Q: How does an antibody grip a site that mixes positively charged side chains with exposed hydrophobic ones? The target is a MmcQ/YjbR family DNA-binding protein from Hyphomicrobiales.

Target sequence: MTPQDVRRIALALPEAIESQHLGRPEFRSGGKTFATLPDEQRVVLRLHHAQQERLVRIDPARFAPATGGFGQLGWTSLSLAGADEAALQEALKMAWRNVAPKSAIFRLRASV

Starting antibody Fv: VH: QITLKESGPTLVKPTQTLTLTCTVSGFSLTSYAVHWIRQPPGKALEWLGVISDLGITLYNAAFMSRLTITKDNSKNQVVLTMNNMDPVDTATYYCARSTKYSEIFFYWGQGTLVTVSS VL: DIQMTQSPSSLSASVGDRVTITCKASQDIYNELAWYQQKPGKAPKLLIYDADKRVTGVPDRFSGSGYGTDFTFTISSLQPEDIATYFCQQYYSSPATFGQGTKLEIK

This is the structural model for those sequences.
Amino acid sequence: MTPQDVRRIALALPEAIESQHLGRPEFRSGGKTFATLPDEQRVVLRLHHAQQERLVRIDPARFAPATGGFGQLGWTSLSLAGADEAALQEALKMAWRNVAPKSAIFRLRASV
Amino acid sequence: QITLKESGPTLVKPTQTLTLTCTVSGFSLTSYAVHWIRQPPGKALEWLGVISDLGITLYNAAFMSRLTITKDNSKNQVVLTMNNMDPVDTATYYCARSTKYSEIFFYWGQGTLVTVSS
Amino acid sequence: DIQMTQSPSSLSASVGDRVTITCKASQDIYNELAWYQQKPGKAPKLLIYDADKRVTGVPDRFSGSGYGTDFTFTISSLQPEDIATYFCQQYYSSPATFGQGTKLEIK
Repeated sequence: MTPQDVRRIALALPEAIESQHLGRPEFRSGGKTFATLPDEQRVVLRLHHAQQERLVRIDPARFAPATGGFGQLGWTSLSLAGADEAALQEALKMAWRNVAPKSAIFRLRASV
Repeated sequence: QITLKESGPTLVKPTQTLTLTCTVSGFSLTSYAVHWIRQPPGKALEWLGVISDLGITLYNAAFMSRLTITKDNSKNQVVLTMNNMDPVDTATYYCARSTKYSEIFFYWGQGTLVTVSS
Repeated sequence: DIQMTQSPSSLSASVGDRVTITCKASQDIYNELAWYQQKPGKAPKLLIYDADKRVTGVPDRFSGSGYGTDFTFTISSLQPEDIATYFCQQYYSSPATFGQGTKLEIK
């Protein structure tokens, strides 16, 4: 997968917008950032600690905590080279759910 | 314009509890983490802890037993509480805003000197 | 905790001199290093992040380099307003840790 694939999938989520942080793309919903693209090789996802722990345990080849204290706060790196479409979609949706307004989450669940 | 400003007592007696307030402007506490960092006179800066935009805290293990960070998003305030103050805790205390995902500190308060003495 | 060791602890130089300060990390921090300037009685000011990226508005006489454990901060032509203490800081591992500083004087 590529940064363009991340952009396509993230912006398909309800109320998701792209902005910039330190010249790097970020994706926001409800005024909060749920994913960032620090470089061409990974997407960094806004996850809860329990979500991070599970993904890193099950799939350590693709998922790792972000560096520094923000990794301990739940920010989680996903390798784009190792990711397929389905893995990237699920990871981005998980991160989006952690910050999205309840009304947007309800609309996604109701949409078939 | 992004600003942070520390306020609270400048003199504390040993064993007392220090409470400092960081008042922020120009950004939302629901979008950015805020950190507390101190500098003892003539010494290196020491990172104390952070409260995330979601209200989750992480503390430096060296201070964790006596340190609490809380916030009120609607008041734009982050509060540091440090128990059992000692003369070695004399320092200038800063609040600072990092980037959203790295401890790179672009914005600092002016700092407040807290002296711990009898 | 990652220990950051700066060298030298103090430095005196003339206006127009090239100044070099080094910072060593106790383990690999890749490029996750920042440099700060602190003037007396003031908060630190970020100059450089990611080892070599200058903050917008910082004069181009300030530069950084390095990767891994060994990092260098350079002022290419010292100016009178550059009198300050300079610190490195790593953000690869929590807690964030700072060098002890290098006090720079003009003479």

A: It has to cover the hydrophobic patches while leaving the charged groups either water or a partner. All structures and outcomes here are model predictions, and experiments might disagree. Numbering runs sequentially along each chain, without an antibody scheme, and each variant is compared with the reference, the best design so far.

Q: What does heavy-chain Asp53 to Arg do?

A: Predicted binding is far weaker. This CDR-H2 aspartate forms a salt bridge with target Arg46, so arginine probably turns attraction into repulsion. The variant cannot be placed reliably on the target.

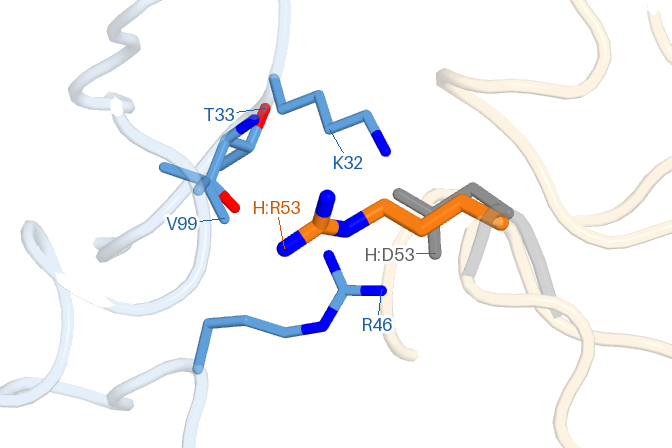
Heavy-chain Asp53 to Arg, overlaid on the reference pose near target Lys32 and Arg46, with the old side chain gray, the new orange and target residues blue. Each close-up shows one of several predicted models, with close polar atoms joined by dashes; some don't hold up in repeat predictions, and the text doesn't count them.

Q: And light-chain Ser93 to Thr?

A: Predicted binding is about the same. Either small hydroxyl side chain only grazes target Gly68, and contact shifts in the heavy chain bring no net benefit.

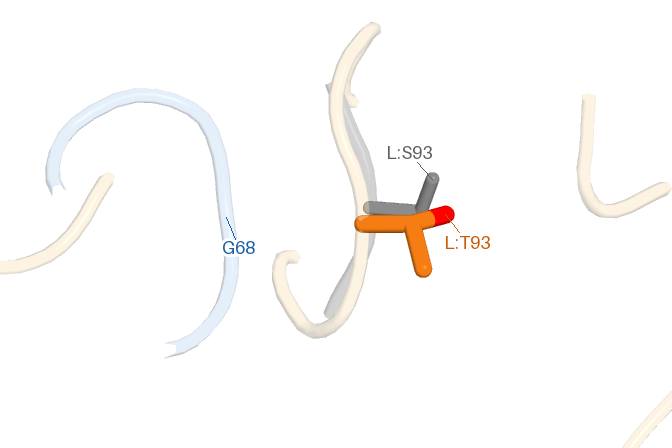
Light-chain Ser93 to Thr beside target Gly68.

Q: Heavy-chain Leu54 to Ile?

A: The modelled interface holds steady. Leucine rests against target Arg46, while its isomer only brushes Arg46 and Lys32, suggesting that this CDR-H2 packing contributes little.

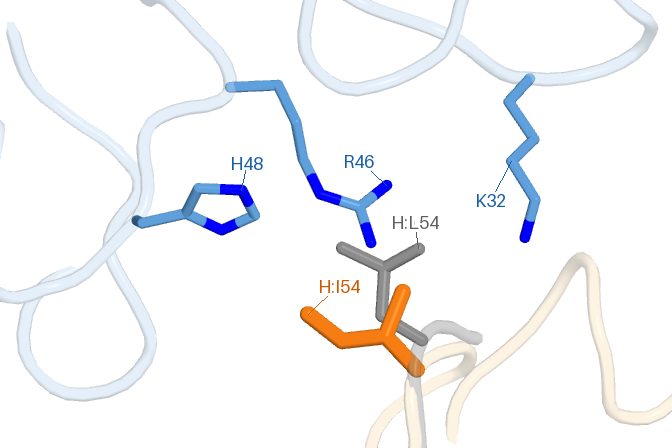
Heavy-chain Leu54 to Ile near target Lys32, Arg46 and His48.

Q: What about heavy-chain Lys100 to Pro, in CDR-H3?

A: Predicted binding is stronger, and this becomes the reference. Lysine forms a salt bridge with target Glu26 and hydrogen bonds with His21 and Thr33, but lies near the target's positive Arg28. Proline instead meets target Trp75 through packing and a backbone hydrogen bond, while heavy-chain Tyr101 and Ser102 gain hydrogen bonds to target Arg24. Less repulsion and a stiffer loop may outweigh the lost salt bridge.

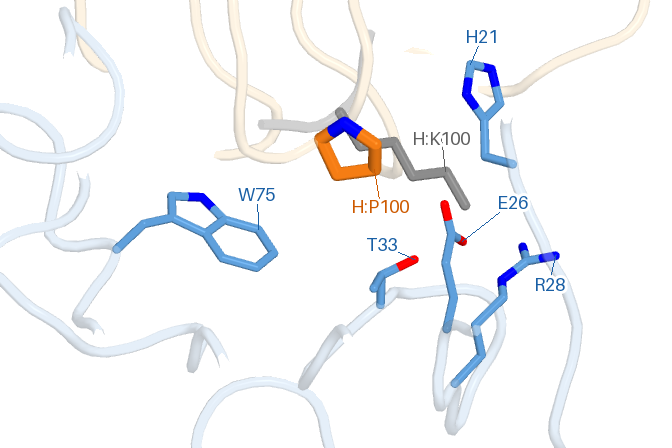
Heavy-chain Lys100 to Pro among target His21, Glu26, Arg28 and Trp75.

Q: With Pro100 in place, how does heavy-chain Asp53 to Arg fare?

A: Again, predicted binding is much weaker. No dependable pose emerges, and the likely cause remains a positive charge replacing the partner of target Arg46.

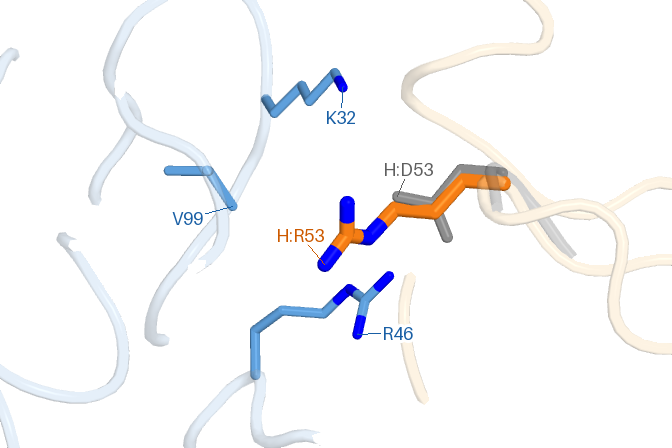
Heavy-chain Asp53 to Arg, overlaid on the reference pose near target Lys32 and Arg46.

Q: Heavy-chain Thr30 to Arg?

A: Predicted binding hardly moves. A glancing CDR-H1 contact with target Lys32 becomes a hydrogen bond, but through the backbone, so the longer side chain seems to add little.

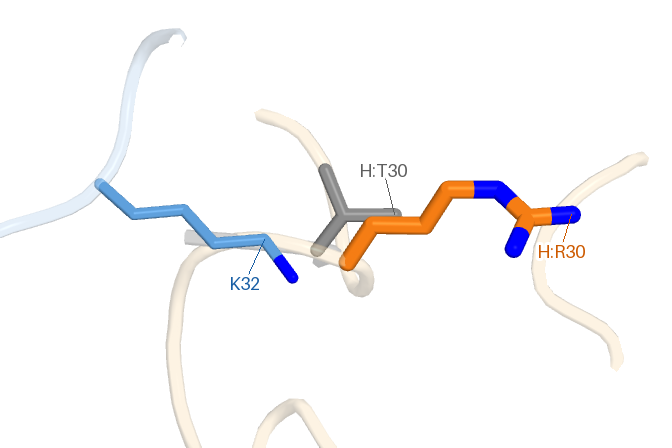
Heavy-chain Thr30 to Arg beside target Lys32.

Q: What happens with heavy-chain Ile104 to Trp?

A: The modelled interface deteriorates sharply. Both residues lie against target Leu22, but light-chain Leu46 loses its contact there, and heavy-chain Tyr101 switches its hydrogen bond from target Arg24 to Glu26. The bulky indole may displace its neighbours.

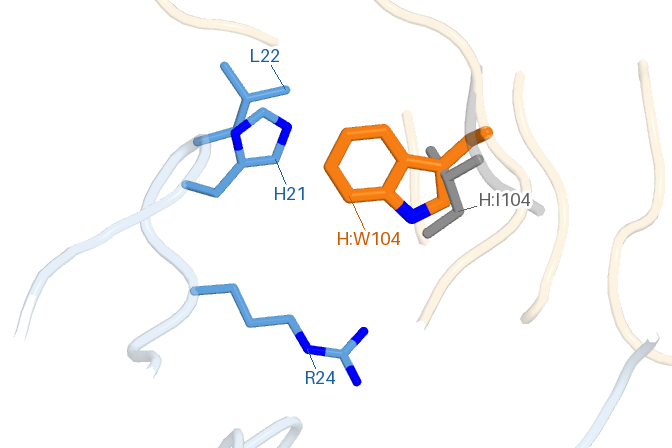
Heavy-chain Ile104 to Trp near target His21, Leu22 and Arg24.

Q: Suppose heavy-chain Ser31 to Leu and Pro100 to Gly come with light-chain Tyr92 to Ser?

A: Predicted binding stays level, so the reference stands. Leu31 trades a hydrogen bond to target Gly31 for packing against Gly31 and Lys32. Gly100 lets go of target Trp75. Ser92 keeps the backbone hydrogen bond with target Gly68 but lacks the ring's contact with Thr67. Gains and losses may cancel.

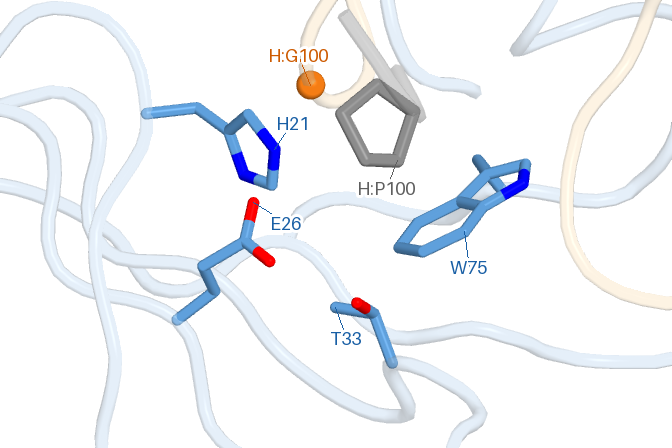
Heavy-chain Pro100 to Gly near target His21, Thr33 and Trp75.

Q: And heavy-chain Ser31 to Leu and Pro100 to Val, with light-chain Lys53 to Val?

A: Predicted binding is far weaker. Leu31 packs as in the previous variant, and light-chain Val53 loses a faint contact with target Pro38. Val100 touches target Thr33 and Trp75 without proline's backbone hydrogen bond. Glycine lacks that bond too, so valine's branched shape is a suspect, though no substitution is isolated here.

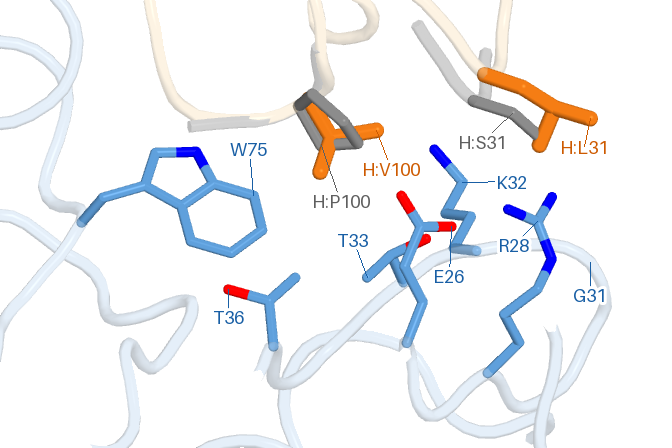
Heavy-chain Pro100 to Val and Ser31 to Leu near target Gly31, Lys32, Thr33 and Trp75.

Q: Heavy-chain Ser102 to Leu?

A: The modelled interface deteriorates greatly. Leucine lies against target Arg24 but cannot replace serine's hydrogen bond, and heavy-chain Tyr101 loses its own bond to that arginine. The charged group apparently prefers a small polar neighbour.

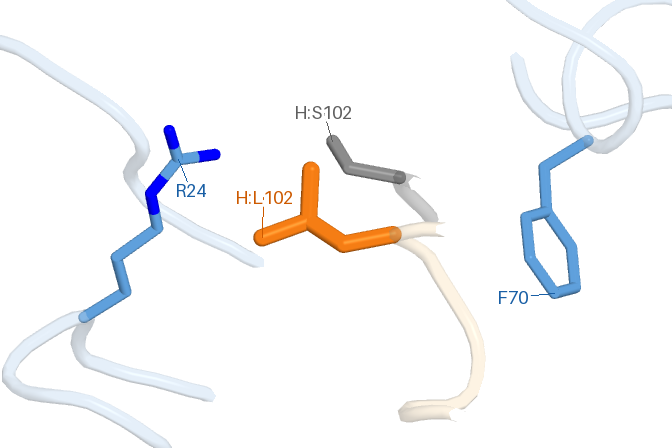
Heavy-chain Ser102 to Leu near target Arg24 and Phe70.

Q: What of heavy-chain Ser31 to Asn, with light-chain Tyr49 to Arg and Ser93 to Thr?

A: The modelled interface improves, and all three enter the reference. Their own contacts change little. Asn31 still hydrogen-bonds to the backbone of target Gly31, and Thr93 skims target Gly68. Arg49, in the framework, keeps tyrosine's packing and hydrogen bond with target Leu22, though it brings a positive charge near Arg24. Elsewhere, heavy-chain Tyr32 and Pro100 gain contact with target His21.

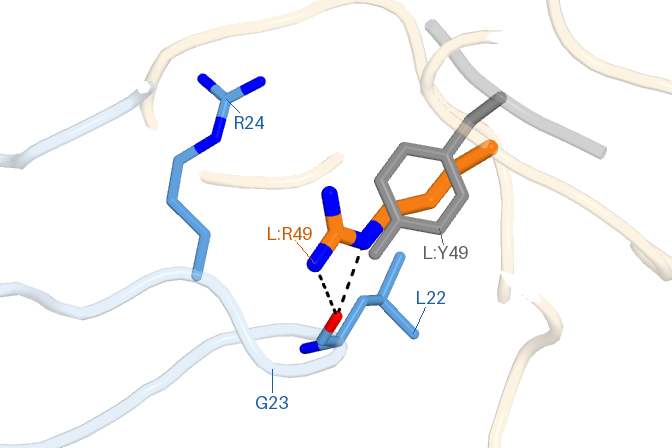
Light-chain Tyr49 to Arg beside target Leu22, Gly23 and Arg24.

Q: What if light-chain Arg49 to Tyr reverses just that substitution?

A: Predicted binding is weaker. The target Leu22 contacts persist and the like-charge pairing disappears, but heavy-chain Tyr32 and Pro100 release target His21. Arg49 therefore contributes, perhaps indirectly through how the loops settle.

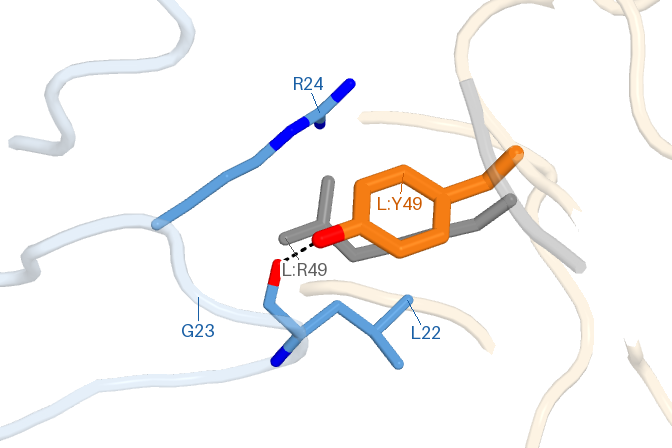
Light-chain Arg49 to Tyr beside target Leu22, Gly23 and Arg24.

Q: Heavy-chain Tyr32 to Asn?

A: The modelled interface deteriorates. This CDR-H1 tyrosine packs against target His21 and hydrogen-bonds to it, whereas asparagine, probably too short, makes no lasting contact. Heavy-chain Pro100 also loses packing against target His21 and Thr33.

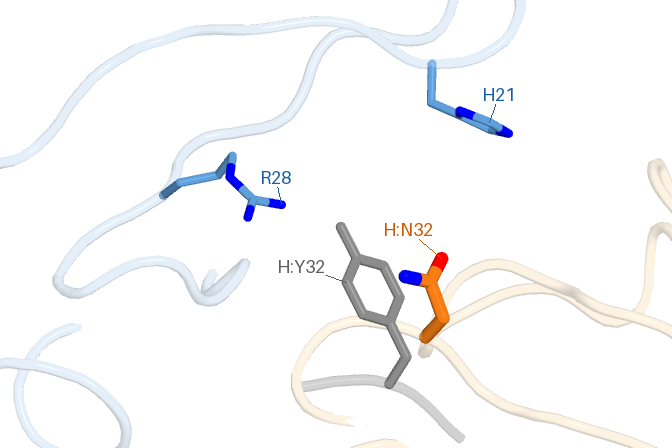
Heavy-chain Tyr32 to Asn near target His21 and Arg28.

Q: How about heavy-chain Pro100 to Thr?

A: Predicted binding becomes much weaker. Threonine gains a hydrogen bond to target Glu26 but gives up His21 packing and the backbone bond to Trp75. Like valine, it branches close to the backbone, which may disturb the loop shape that proline supports.

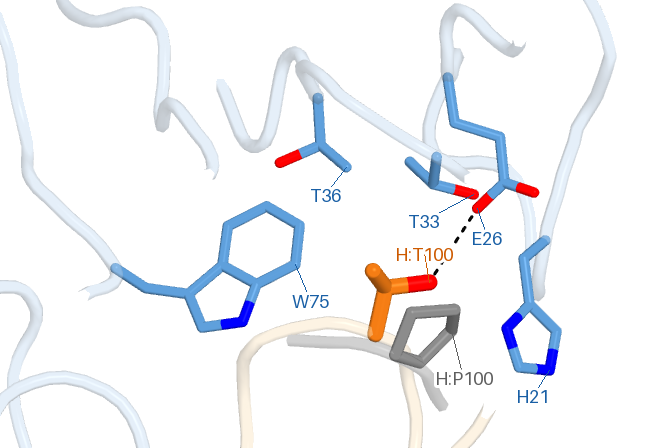
Heavy-chain Pro100 to Thr among target His21, Glu26, Thr33 and Trp75.

Q: Heavy-chain Asp53 to Tyr?

A: Predicted binding is far weaker, with no reliable pose. A bulky neutral ring cannot form the salt bridge to target Arg46, suggesting that merely avoiding positive charge here is insufficient.

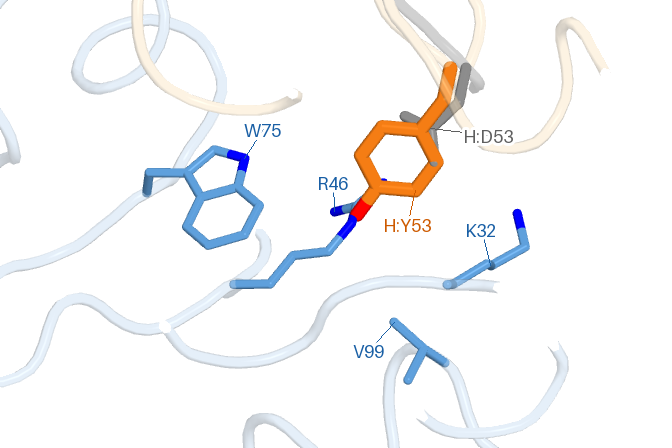
Heavy-chain Asp53 to Tyr, overlaid on the reference pose near target Lys32, Arg46 and Trp75.

Q: What about heavy-chain Tyr32 to Phe, Leu58 to Met and Glu103 to Asp together?

A: The modelled interface deteriorates severely. In the reference, Tyr32 hydrogen-bonds to target His21, Leu58 covers target Gly69 and Gln72, and Glu103 reaches the target's Gly69 backbone and Phe70 side chain. Removing a hydroxyl or shortening the acid could break those hydrogen bonds, but with no trustworthy pose and simultaneous substitutions, the cause stays open.

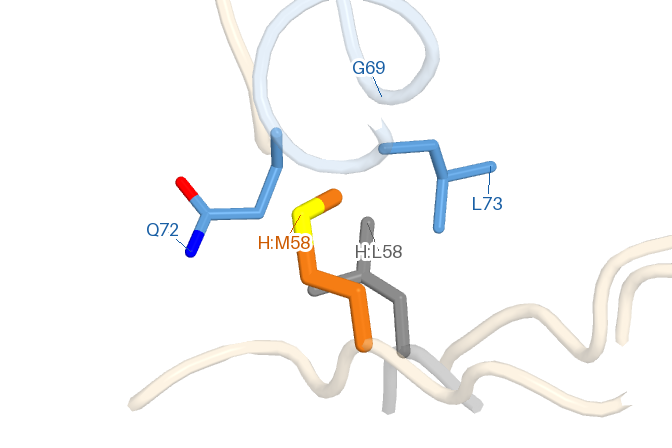
Heavy-chain Leu58 to Met near target Gly69, Gln72 and Leu73.

Q: Heavy-chain His35 to Ser?

A: Much weaker binding is predicted. Histidine's ring sits against Phe70 on a target helix, while serine makes no steady contact, probably leaving a gap. Heavy-chain contacts with target His21, Leu22 and Glu26 also loosen.

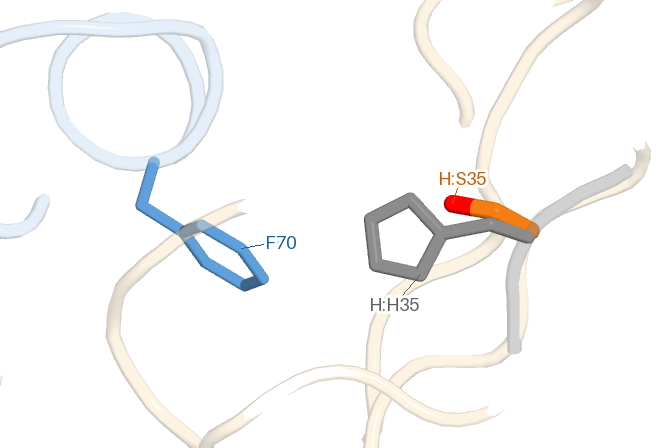
Heavy-chain His35 to Ser beside target Phe70.

Q: And heavy-chain Phe106 to Asp?

A: Predicted binding is stronger, making this the reference. The CDR-H3 position exchanges packing against target Leu22 for a hydrogen bond to His21, and heavy-chain Val50 gains contact with target Phe70. Heavy-chain Tyr32 releases His21, and heavy-chain Asn31 loses its bond to target Gly31. The carboxylate may be a better partner for the histidine, offsetting those losses.

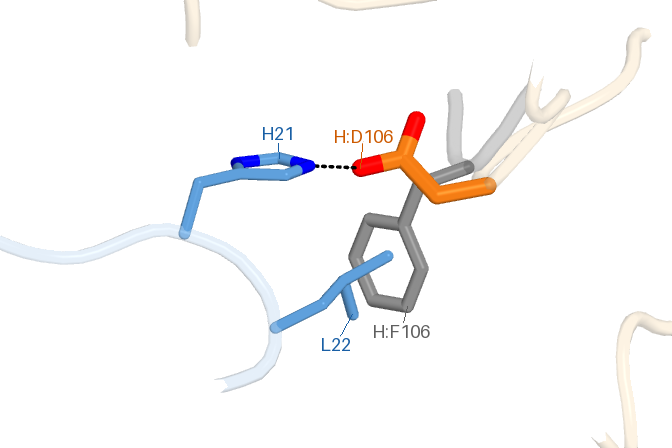
Heavy-chain Phe106 to Asp near target His21 and Leu22.

Q: Which design is best overall?

A: That one, with far stronger predicted binding than the start. It carries heavy-chain Ser31 to Asn, Lys100 to Pro and Phe106 to Asp, plus light-chain Tyr49 to Arg and Ser93 to Thr.

Final sequence: VH: QITLKESGPTLVKPTQTLTLTCTVSGFSLTNYAVHWIRQPPGKALEWLGVISDLGITLYNAAFMSRLTITKDNSKNQVVLTMNNMDPVDTATYYCARSTPYSEIFDYWGQGTLVTVSS VL: DIQMTQSPSSLSASVGDRVTITCKASQDIYNELAWYQQKPGKAPKLLIRDADKRVTGVPDRFSGSGYGTDFTFTISSLQPEDIATYFCQQYYTSPATFGQGTKLEIK

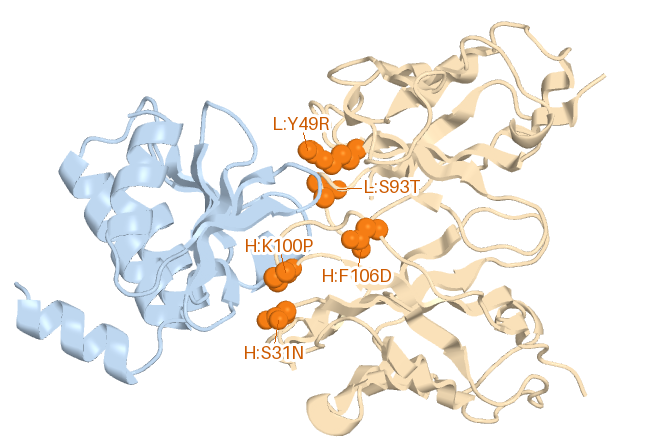
The final complex, with the target pale blue, the binder pale orange and side chains that differ from the start as orange spheres.

Q: So what does this target want from a binder?

A: The predictions favor aspartate at heavy-chain 53, facing target Lys32 and Arg46, and at heavy-chain 106, facing target His21. Within CDR-H3, they favor Pro100 against target Trp75 and a small polar residue at 102, with Tyr101 spread across the target's strands. Heavy-chain Ala33, His35, Val50 and Glu103 surround target Phe70, while light-chain Arg49 holds target Leu22.

They disfavor positive or bulky residues at heavy-chain 53 and, on the same chain, branching near the backbone at 100, leucine at 102, tryptophan at 104, and small side chains in place of the rings at 32 and 35.